The binder covers a patch of an Actinomycetota archease made up of one face of a helix, the strands beside it and a bit of loop. The patch mixes charged side chains with small and hydrophobic ones.

Target sequence: MIRYEAIEHTADAGIRAYGSSLAGVFENCALGMMSLMIEAEGVEQRERVRIEAGGIDLEALLVAWLSEILFRVEAEGWAFGDFQVDEISDTSVSGSGIGERLDPEKHGVKMEIKAATYHMLEVGEKDGHWSAQVIFDV

The binder is a nanobody, and it starts as: EVQLVESGGGQVETGGSLRLSCQASGSISSFYAMAWFRQRPGKEREFVATIMNYGGITTYGSSVKGRFTISRDNAKSTVYLQMNSLKPEDTAVYYCYAYGSSGGSWGQGTQVTVSS

Folding the sequences together gives this model.
């Protein structure tokens, strides 16, 4: 199963992610976001960083989840190569990003993402298959 | 954009303490995190501490862990940095940072000077 794919929208970038569970699609959306920013496959899984988010509904929750990850990358200098969601509901998520400190030469910086947006935002399930779509401000 | 105003900087002797404050203007309901950074003389700006809005998770840079404490008063829209056991190496301009739905915003900075 494909985990995510990049999508283009005018001057912005985005991800459409897939999963067999709500937790899985959140993990894969985060990984897709990282892959827009860096060569995520080259990130070593040295450390685990706790990430918790809340939202008033599932859409707000996805934006909050991605936004808190973006913050850790930008403010704390993390490069994440994997994500694990431990608990998730319609309004809360707890889990981790797994990776190492960012090294631009090692990790291959591609683009800067300023924010995850609500533009054309989708998250939902059909016939046991979850998908999500997010457009980023770059 | 939110405006961030730092206060509490000043000069202190080695081993002393200071408490920095950062008050956000306007509504901050969309903030995901607040942080402190610093820029030491001749160095790049570096991460000091984070407090996440949801769950209150805190993270510290290795050089300050155990000595500095970040905290938050949501009713006052204020974040604090309690700095104990200060060393000359802690001399820097300290910046408040807020991250919300529109990205990040920086304060103007406050000088902390730790004398021998």
């Amino acid at each position: 199963m494909i985990r995510y794919e990049a999508i283009e929208h005018t001057a912005d970038a985005g991800i459409r992610a897939y999963g067999s569970s709500l937790a899985g699609v959140f993990e894969n959306c985060a990984l897709g976001m990282m892959s827009l920013m860096i060569e995520a496959e080259g990130v070593e899984q040295r450390e685990r960083v706790r990430i918790e988010a809340g939202g008033i509904d599932l859409e707000a929750l996805l934006v909050a989840w991605l936004s808190e990850i973006l913050f850790r990358v930008e403010a704390e200098g993390w490069a994440f190569g994997d994500f694990q969601v431990d608990e998730i509901s319609d309004t809360s998520v707890s889990g981790s990003g797994i990776g190492e400190r960012l090294d631009p030469e090692k990790h291959g910086v591609k683009m800067e993402i300023k924010a995850a947006t609500y533009h054309m935002l989708e998250v939902g399930e059909k016939d046991g298959h979850w998908s999500a779509q997010v457009i980023f401000d770059v | 954009e939110v405006q961030l105003v730092e206060s509490g900087g000043g000069q202190v002797e080695t081993g002393g303490s200071l408490r920095l404050s950062c008050q956000a203007s306007g509504s901050i309901s969309s903030f995901y995190a607040m942080a402190w950074f610093r820029q030491r003389p001749g160095k790049e700006r570096e991460f000091v501490a984070t407090i996440m809005n949801y769950g209150g998770i805190t993270t510290y840079g290795s050089s300050v862990k155990g000595r500095f404490t970040i905290s938050r008063d949501n009713a006052k829209s204020t974040v604090y940095l309690q700095m104990n056991s200060l060393k000359p190496e802690d001399t820097a301009v300290y910046y408040c940072y807020a991250y919300g739905s529109s990205g990040g915003s920086w304060g103007q900075g406050t000088q902390v000077t730790v004398s021998s």

Residues are numbered sequentially along each chain, not by an antibody scheme. Every structure and outcome here is a computed estimate, and none has been measured. Each step edits the baseline, the best design so far, and is compared with it.

The binder's Y54, in CDR2, rests against the target's E52, A53 and G54, while its T59, also in CDR2, meets the target's E76. Are Y54N and T59D together a help, a hindrance, or neither for binding?

Prediction: A large hindrance. The variant has no reliable modelled pose and is dropped. Asparagine gives up the broad ring, and aspartate brings a negative charge close to a glutamate. Either could be responsible.

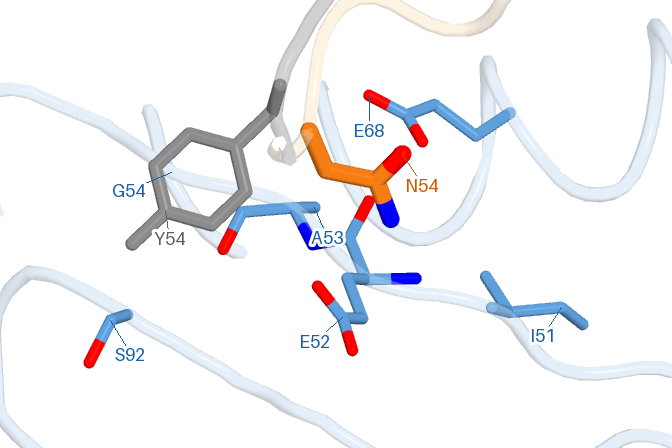
Y54N laid onto the earlier pose near the target's E52, A53 and G54, with the old side chain gray, the new one orange and target residues blue. Only one of the repeated predictions is pictured each time, with dashes for its possible hydrogen bonds; the text follows the consensus of the predictions, so the two can differ.

The binder's G55, in CDR2, only grazes the target's E52. What does G55R do to affinity?

Prediction: Nothing meaningful, and the baseline stays. The arginine forms a salt bridge with E52, but that brings no clear gain here, perhaps because pairing the charges costs them some of their contact with water.

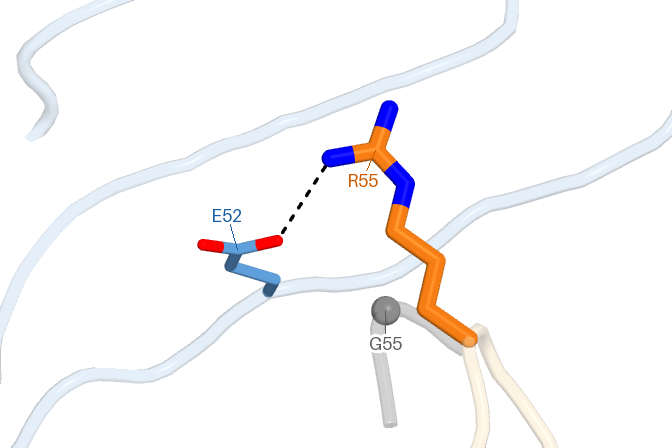
G55R beside the target's E52.

In CDR1, the binder's Y32 lies against A64, S67 and E68 on the target's helix. Does Y32F favour binding or disfavour it?

Prediction: Disfavours it, so tyrosine stays. Phenylalanine keeps A64 and S67 but loses E68. Only the hydroxyl is gone, which suggests that a polar tip suits this partly polar stretch of helix.

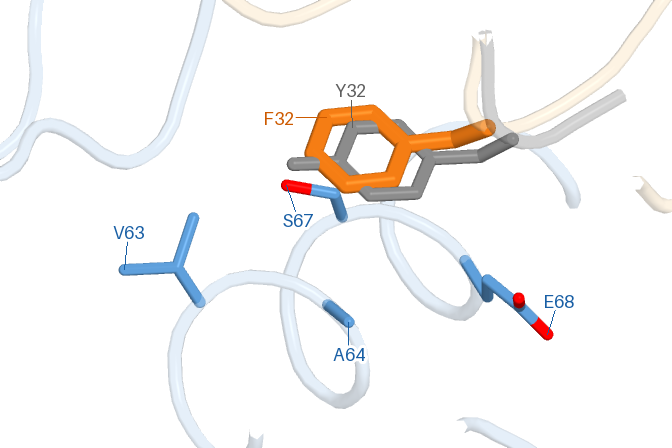
Y32F with the target's A64, S67 and E68.

The binder's G55 brushes the target's E52, and its S101, in CDR3, brushes the target's A115. Does combining G55R with S101D reduce affinity?

Prediction: No, affinity seems to increase, and both edits enter the baseline. R55 pairs with E52, D101 lightly touches V63, A115, A116 and Y118, and the binder's Y99 gains contact with the target's L70. Since G55R alone changes little, S101D appears to matter, alone or in concert with it. It may help CDR3 settle against the target.

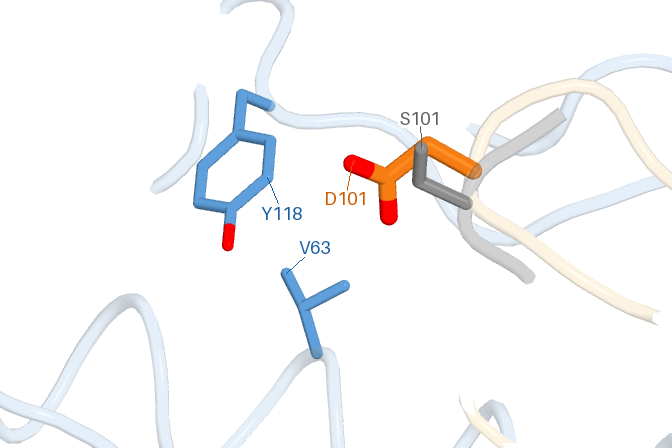
S101D near the target's V63 and Y118.

The binder's D101 now sits in loose contact with the target's V63, A115, A116 and Y118. Does D101R strengthen the binder's hold?

Prediction: No, binding gets weaker, and aspartate stays. Arginine leans on Y118, yet this closer contact does not pay. A long, positive side chain may suit the placement of CDR3 less well than a short, negative one.

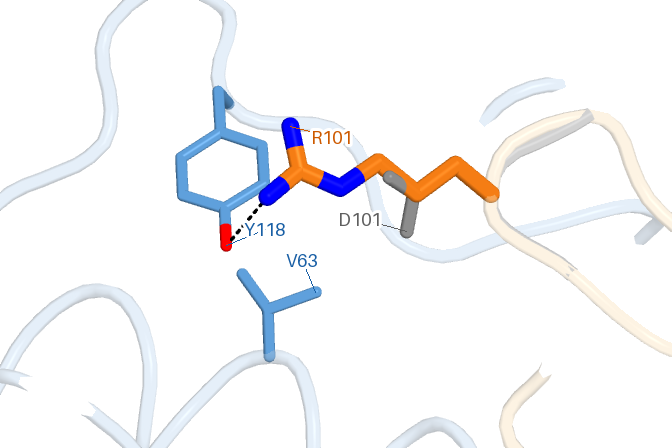
D101R near the target's V63 and Y118.

The binder's T59 rests against E76 on the target's helix. What is the verdict on T59Y: help, hindrance, or neither?

Prediction: A large hindrance. No dependable pose emerges, and the edit is discarded. The likely explanation is that a large ring cannot be accommodated where the compact threonine meets the helix.

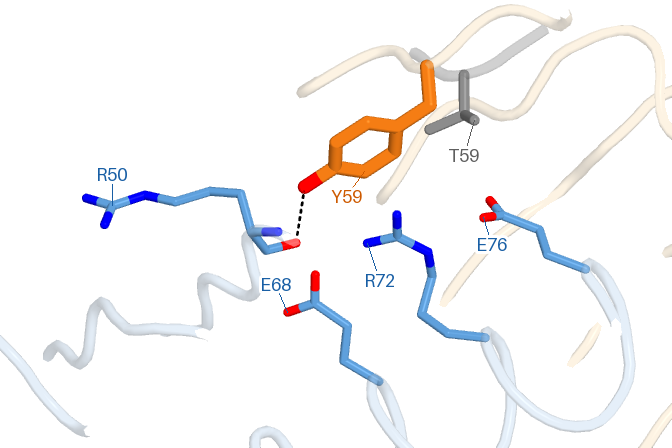
T59Y among the target's R50, E68, R72 and E76.

With the binder's T59 against the target's E76, and its D101 skimming V63, A115, A116 and Y118, what do T59I and D101N together do to affinity?

Prediction: They lower it sharply, leaving no trustworthy pose, and neither is kept. Isoleucine is branched like threonine but larger and without a hydroxyl, which may sit poorly beside a glutamate. Asparagine removes the charge at 101. The two effects cannot be separated.

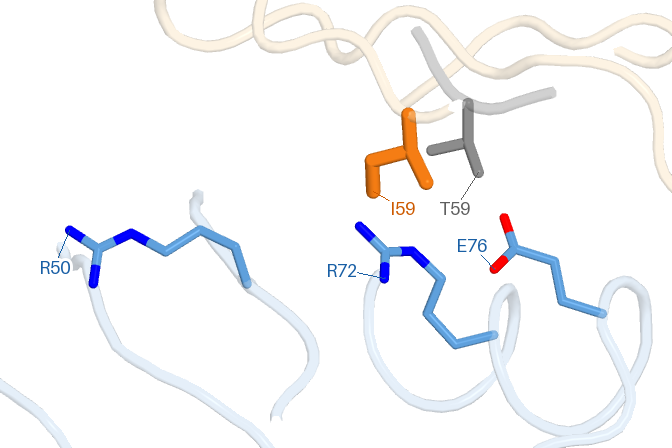
T59I with the target's R50, R72 and E76.

The binder's A35, in CDR1, just reaches the target's F71, and its R55 forms a salt bridge with the target's E52. Do A35Q and R55Q together favour binding or disfavour it?

Prediction: They strongly disfavour it, and the baseline stands. The complex can no longer be modelled with confidence. Glutamine at 55 cannot form a salt bridge, but the starting design holds its pose without one. That casts suspicion on the longer, polar side chain at 35 crowding F71, though it is not tested alone.

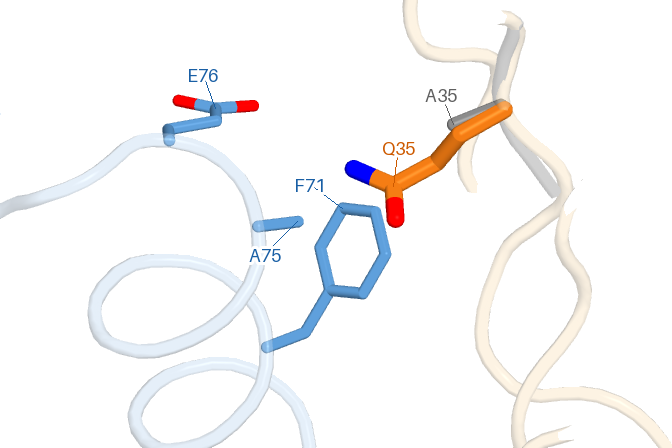
A35Q laid onto the earlier pose beside the target's F71, A75 and E76.

The binder's T59 contacts the target's E76, and its S102, in CDR3, has a faint contact with the target's A115. Does pairing T59R with S102L reduce affinity?

Prediction: Yes, affinity seems to fall steeply, with no credible pose, so both are dropped. Arginine might look like a partner for E76, but it is long, and the target's own R50 and R72 are nearby. Leucine adds bulk to CDR3 and could also be at fault.

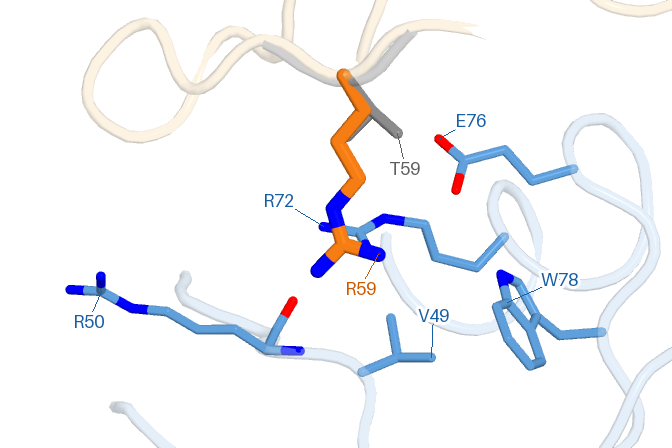
T59R laid onto the earlier pose near the target's R50, R72 and E76.

The binder's R55 is paired with the target's E52. Does R55K strengthen the hold on the target?

Prediction: No, binding stays roughly where it is, and arginine remains in the baseline. Lysine makes the same salt bridge, so either long, positive side chain appears to serve.

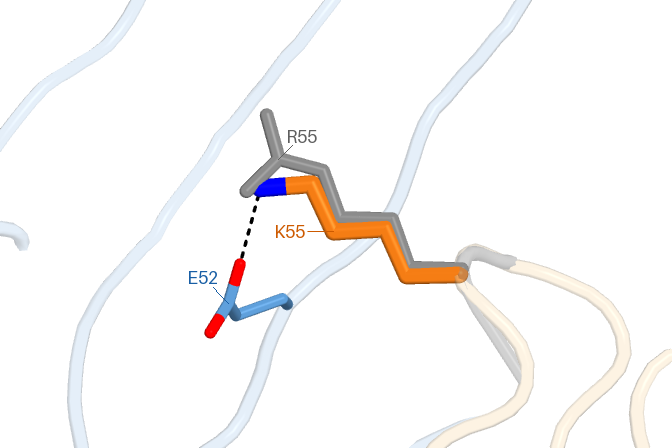
R55K beside the target's E52.

The ring of the binder's Y54 lies along the target's strand at E52, A53 and G54. Would Y54H be a help, a hindrance, or neither?

Prediction: A large hindrance, so tyrosine stays. Histidine touches the same residues and even adds a hydrogen bond to the backbone of the target's G54, so the contacts do not explain the loss. Possibly its smaller, more polar ring covers the strand less well.

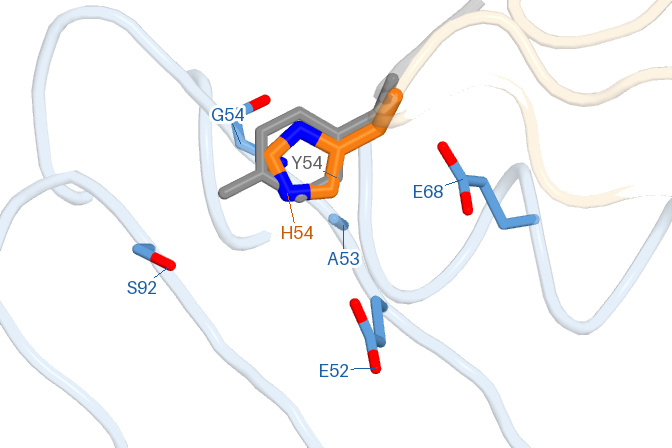
Y54H with the target's E52, A53 and G54.

In the current baseline, the binder's Y32 sits on the target's A64 and S67. What does Y32S do to affinity?

Prediction: Lowers it greatly. The pose becomes uncertain and the edit is rejected. Serine offers a hydroxyl but no ring, and is probably too short to cover the helix. Taken with Y32F, this suggests that both parts of tyrosine contribute.

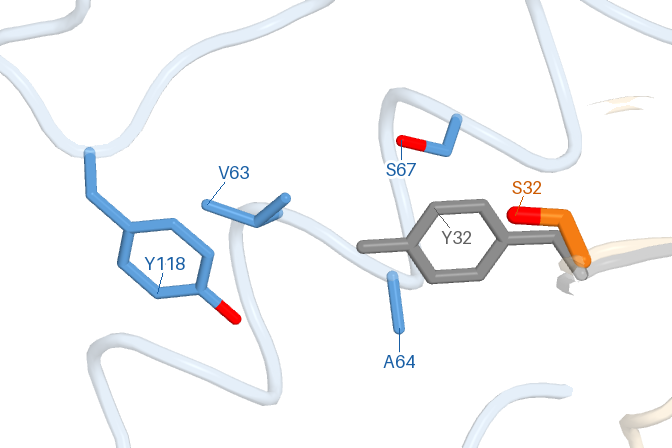
Y32S laid onto the earlier pose near the target's V63, A64 and S67.

The binder's Y97, in CDR3, presses against the target's F71. Does Y97V favour binding or disfavour it?

Prediction: Strongly disfavours it, and Y97 is retained. No reliable pose is found. Valine is hydrophobic but much shorter, so it probably leaves a gap in the pocket that the binder forms around F71.

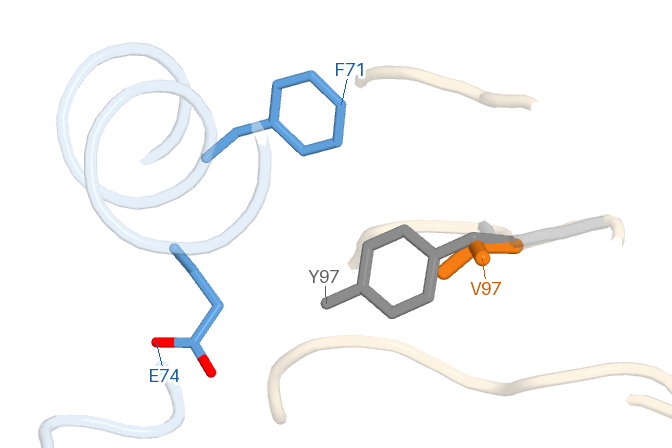
Y97V laid onto the earlier pose beside the target's F71 and E74.

The binder's A33, in CDR1, also touches the target's F71. Does A33V reduce affinity?

Prediction: Yes, affinity seems to drop a long way, and alanine stays. The variant has no convincing pose. Valine's two extra methyl groups likely take up room that F71 needs, so the pocket seems to depend on small residues as well as large ones.

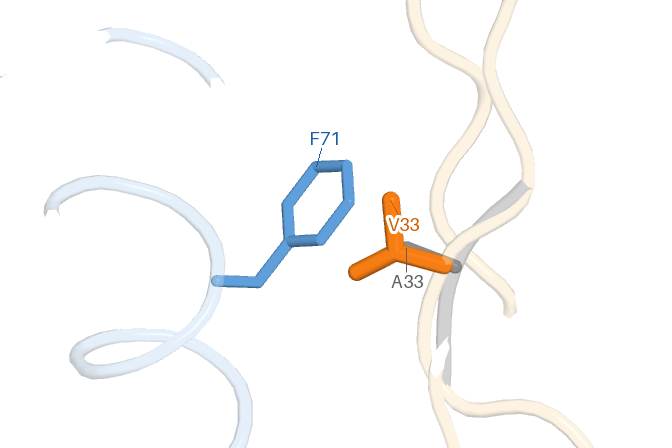
A33V laid onto the earlier pose next to the target's F71.

In CDR2, the binder's T50 touches the target's F71 and hydrogen-bonds to its E76. Does T50S strengthen the binder's hold?

Prediction: Yes, it strengthens binding, and S50 joins the baseline. Serine keeps both the F71 contact and the hydrogen bond, so the contacts alone do not account for the gain. Shedding a methyl group may ease the fit around F71 while preserving the hydroxyl.

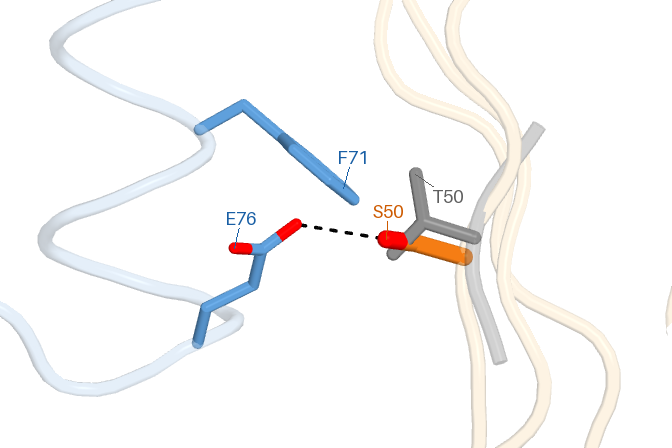
T50S with the target's F71 and E76.

The binder's R55 still bridges to the target's E52. Is R55G, a return to the starting residue, a help, a hindrance, or neither?

Prediction: A hindrance, so arginine is kept. Glycine hardly reaches E52, and a contact gained between the binder's I57 and the target's R50 does not compensate. The salt bridge seems to count with D101 and S50 in place, although adding it to the starting design makes little difference.

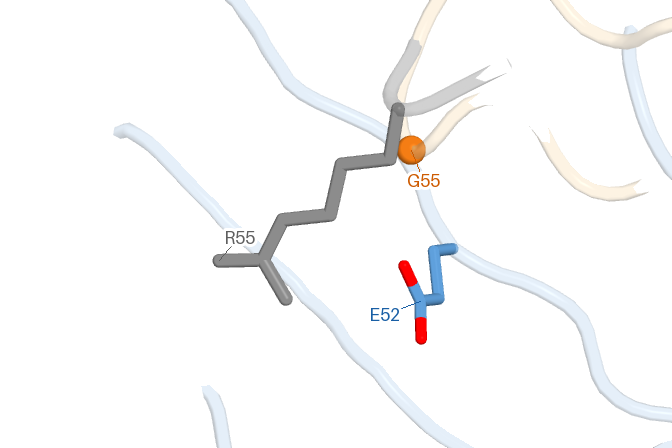
R55G beside the target's E52.

The binder's Y32 covers the target's A64 and S67, and its Y54 covers the target's E52, A53 and G54. What do Y32H and Y54L together do to affinity?

Prediction: They lower it a great deal, and both tyrosines stay. Histidine still meets A64 and S67, while leucine keeps E52 and A53 but loses the target's G54. Smaller side chains may cover both surfaces less fully, but the loss cannot be assigned to either edit.

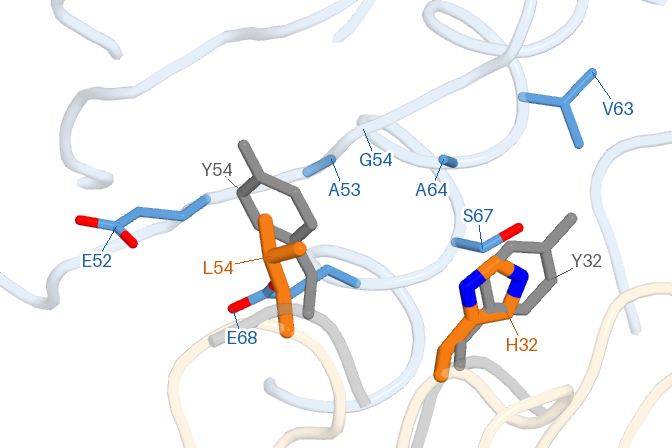
Y54L and Y32H with the target's E52, A53, G54, A64 and S67.

The binder's Y32 rests on the target's A64 and S67, while its S50 touches F71 and hydrogen-bonds to E76. Do Y32R and S50T together favour binding or disfavour it?

Prediction: They strongly disfavour it, yielding no dependable pose, and neither is kept. S50T undoes an earlier gain, but designs with T50 do hold a pose. The likelier main cause is therefore the flexible, charged arginine replacing a ring at 32, though it is not tested alone.

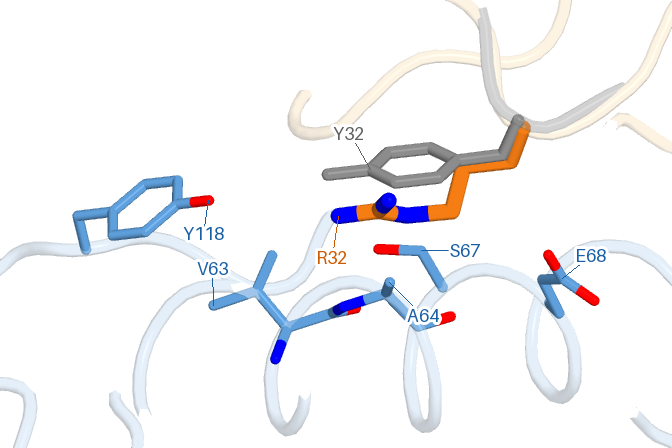
Y32R laid onto the earlier pose near the target's A64, S67 and E68.

The best design overall carries T50S, G55R and S101D. It is predicted to bind far better than the start, with a confidently modelled interface in which the binder's A35 sits against the target's F71 and its Y99 hydrogen-bonds to the backbone of the target's K114.

Final sequence: EVQLVESGGGQVETGGSLRLSCQASGSISSFYAMAWFRQRPGKEREFVASIMNYRGITTYGSSVKGRFTISRDNAKSTVYLQMNSLKPEDTAVYYCYAYGDSGGSWGQGTQVTVSS

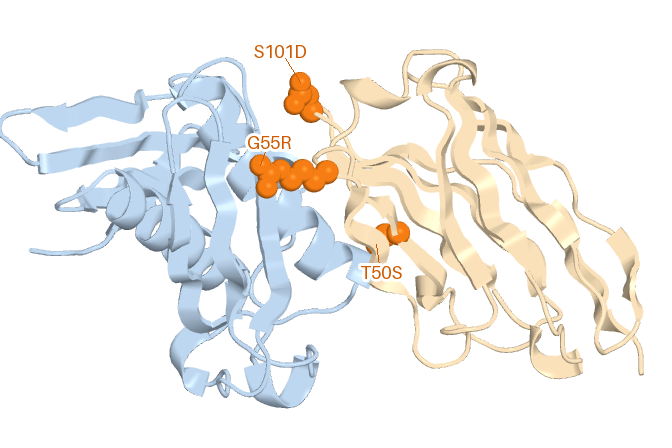
The whole final complex, with the target pale blue, the binder pale orange and side chains that differ from the start as orange spheres.

So what does this target want from a binder? The predictions favour a close-fitting pocket around the target's F71, lined by the binder's A33, A35, S50, M52, Y97 and Y99. They favour small side chains at 33 and probably 35, a large ring at 97, and serine at 50 to hydrogen-bond with the target's E76. The binder's framework residues F37 and F47, never edited, rest on the target's A75 and E76.

Around that pocket, the predictions favour tyrosine at binder position 32 over the helix and at 54 along the strand, arginine or lysine at 55 facing the target's E52, and aspartate at 101. Threonine is the safest choice at 59, since every variant that changes it loses its pose, although only T59Y is tried alone. The predictions argue against crowding F71, shrinking the tyrosines at 32, 54 or 97, placing arginine at 101, or assuming that an extra contact raises the predicted affinity.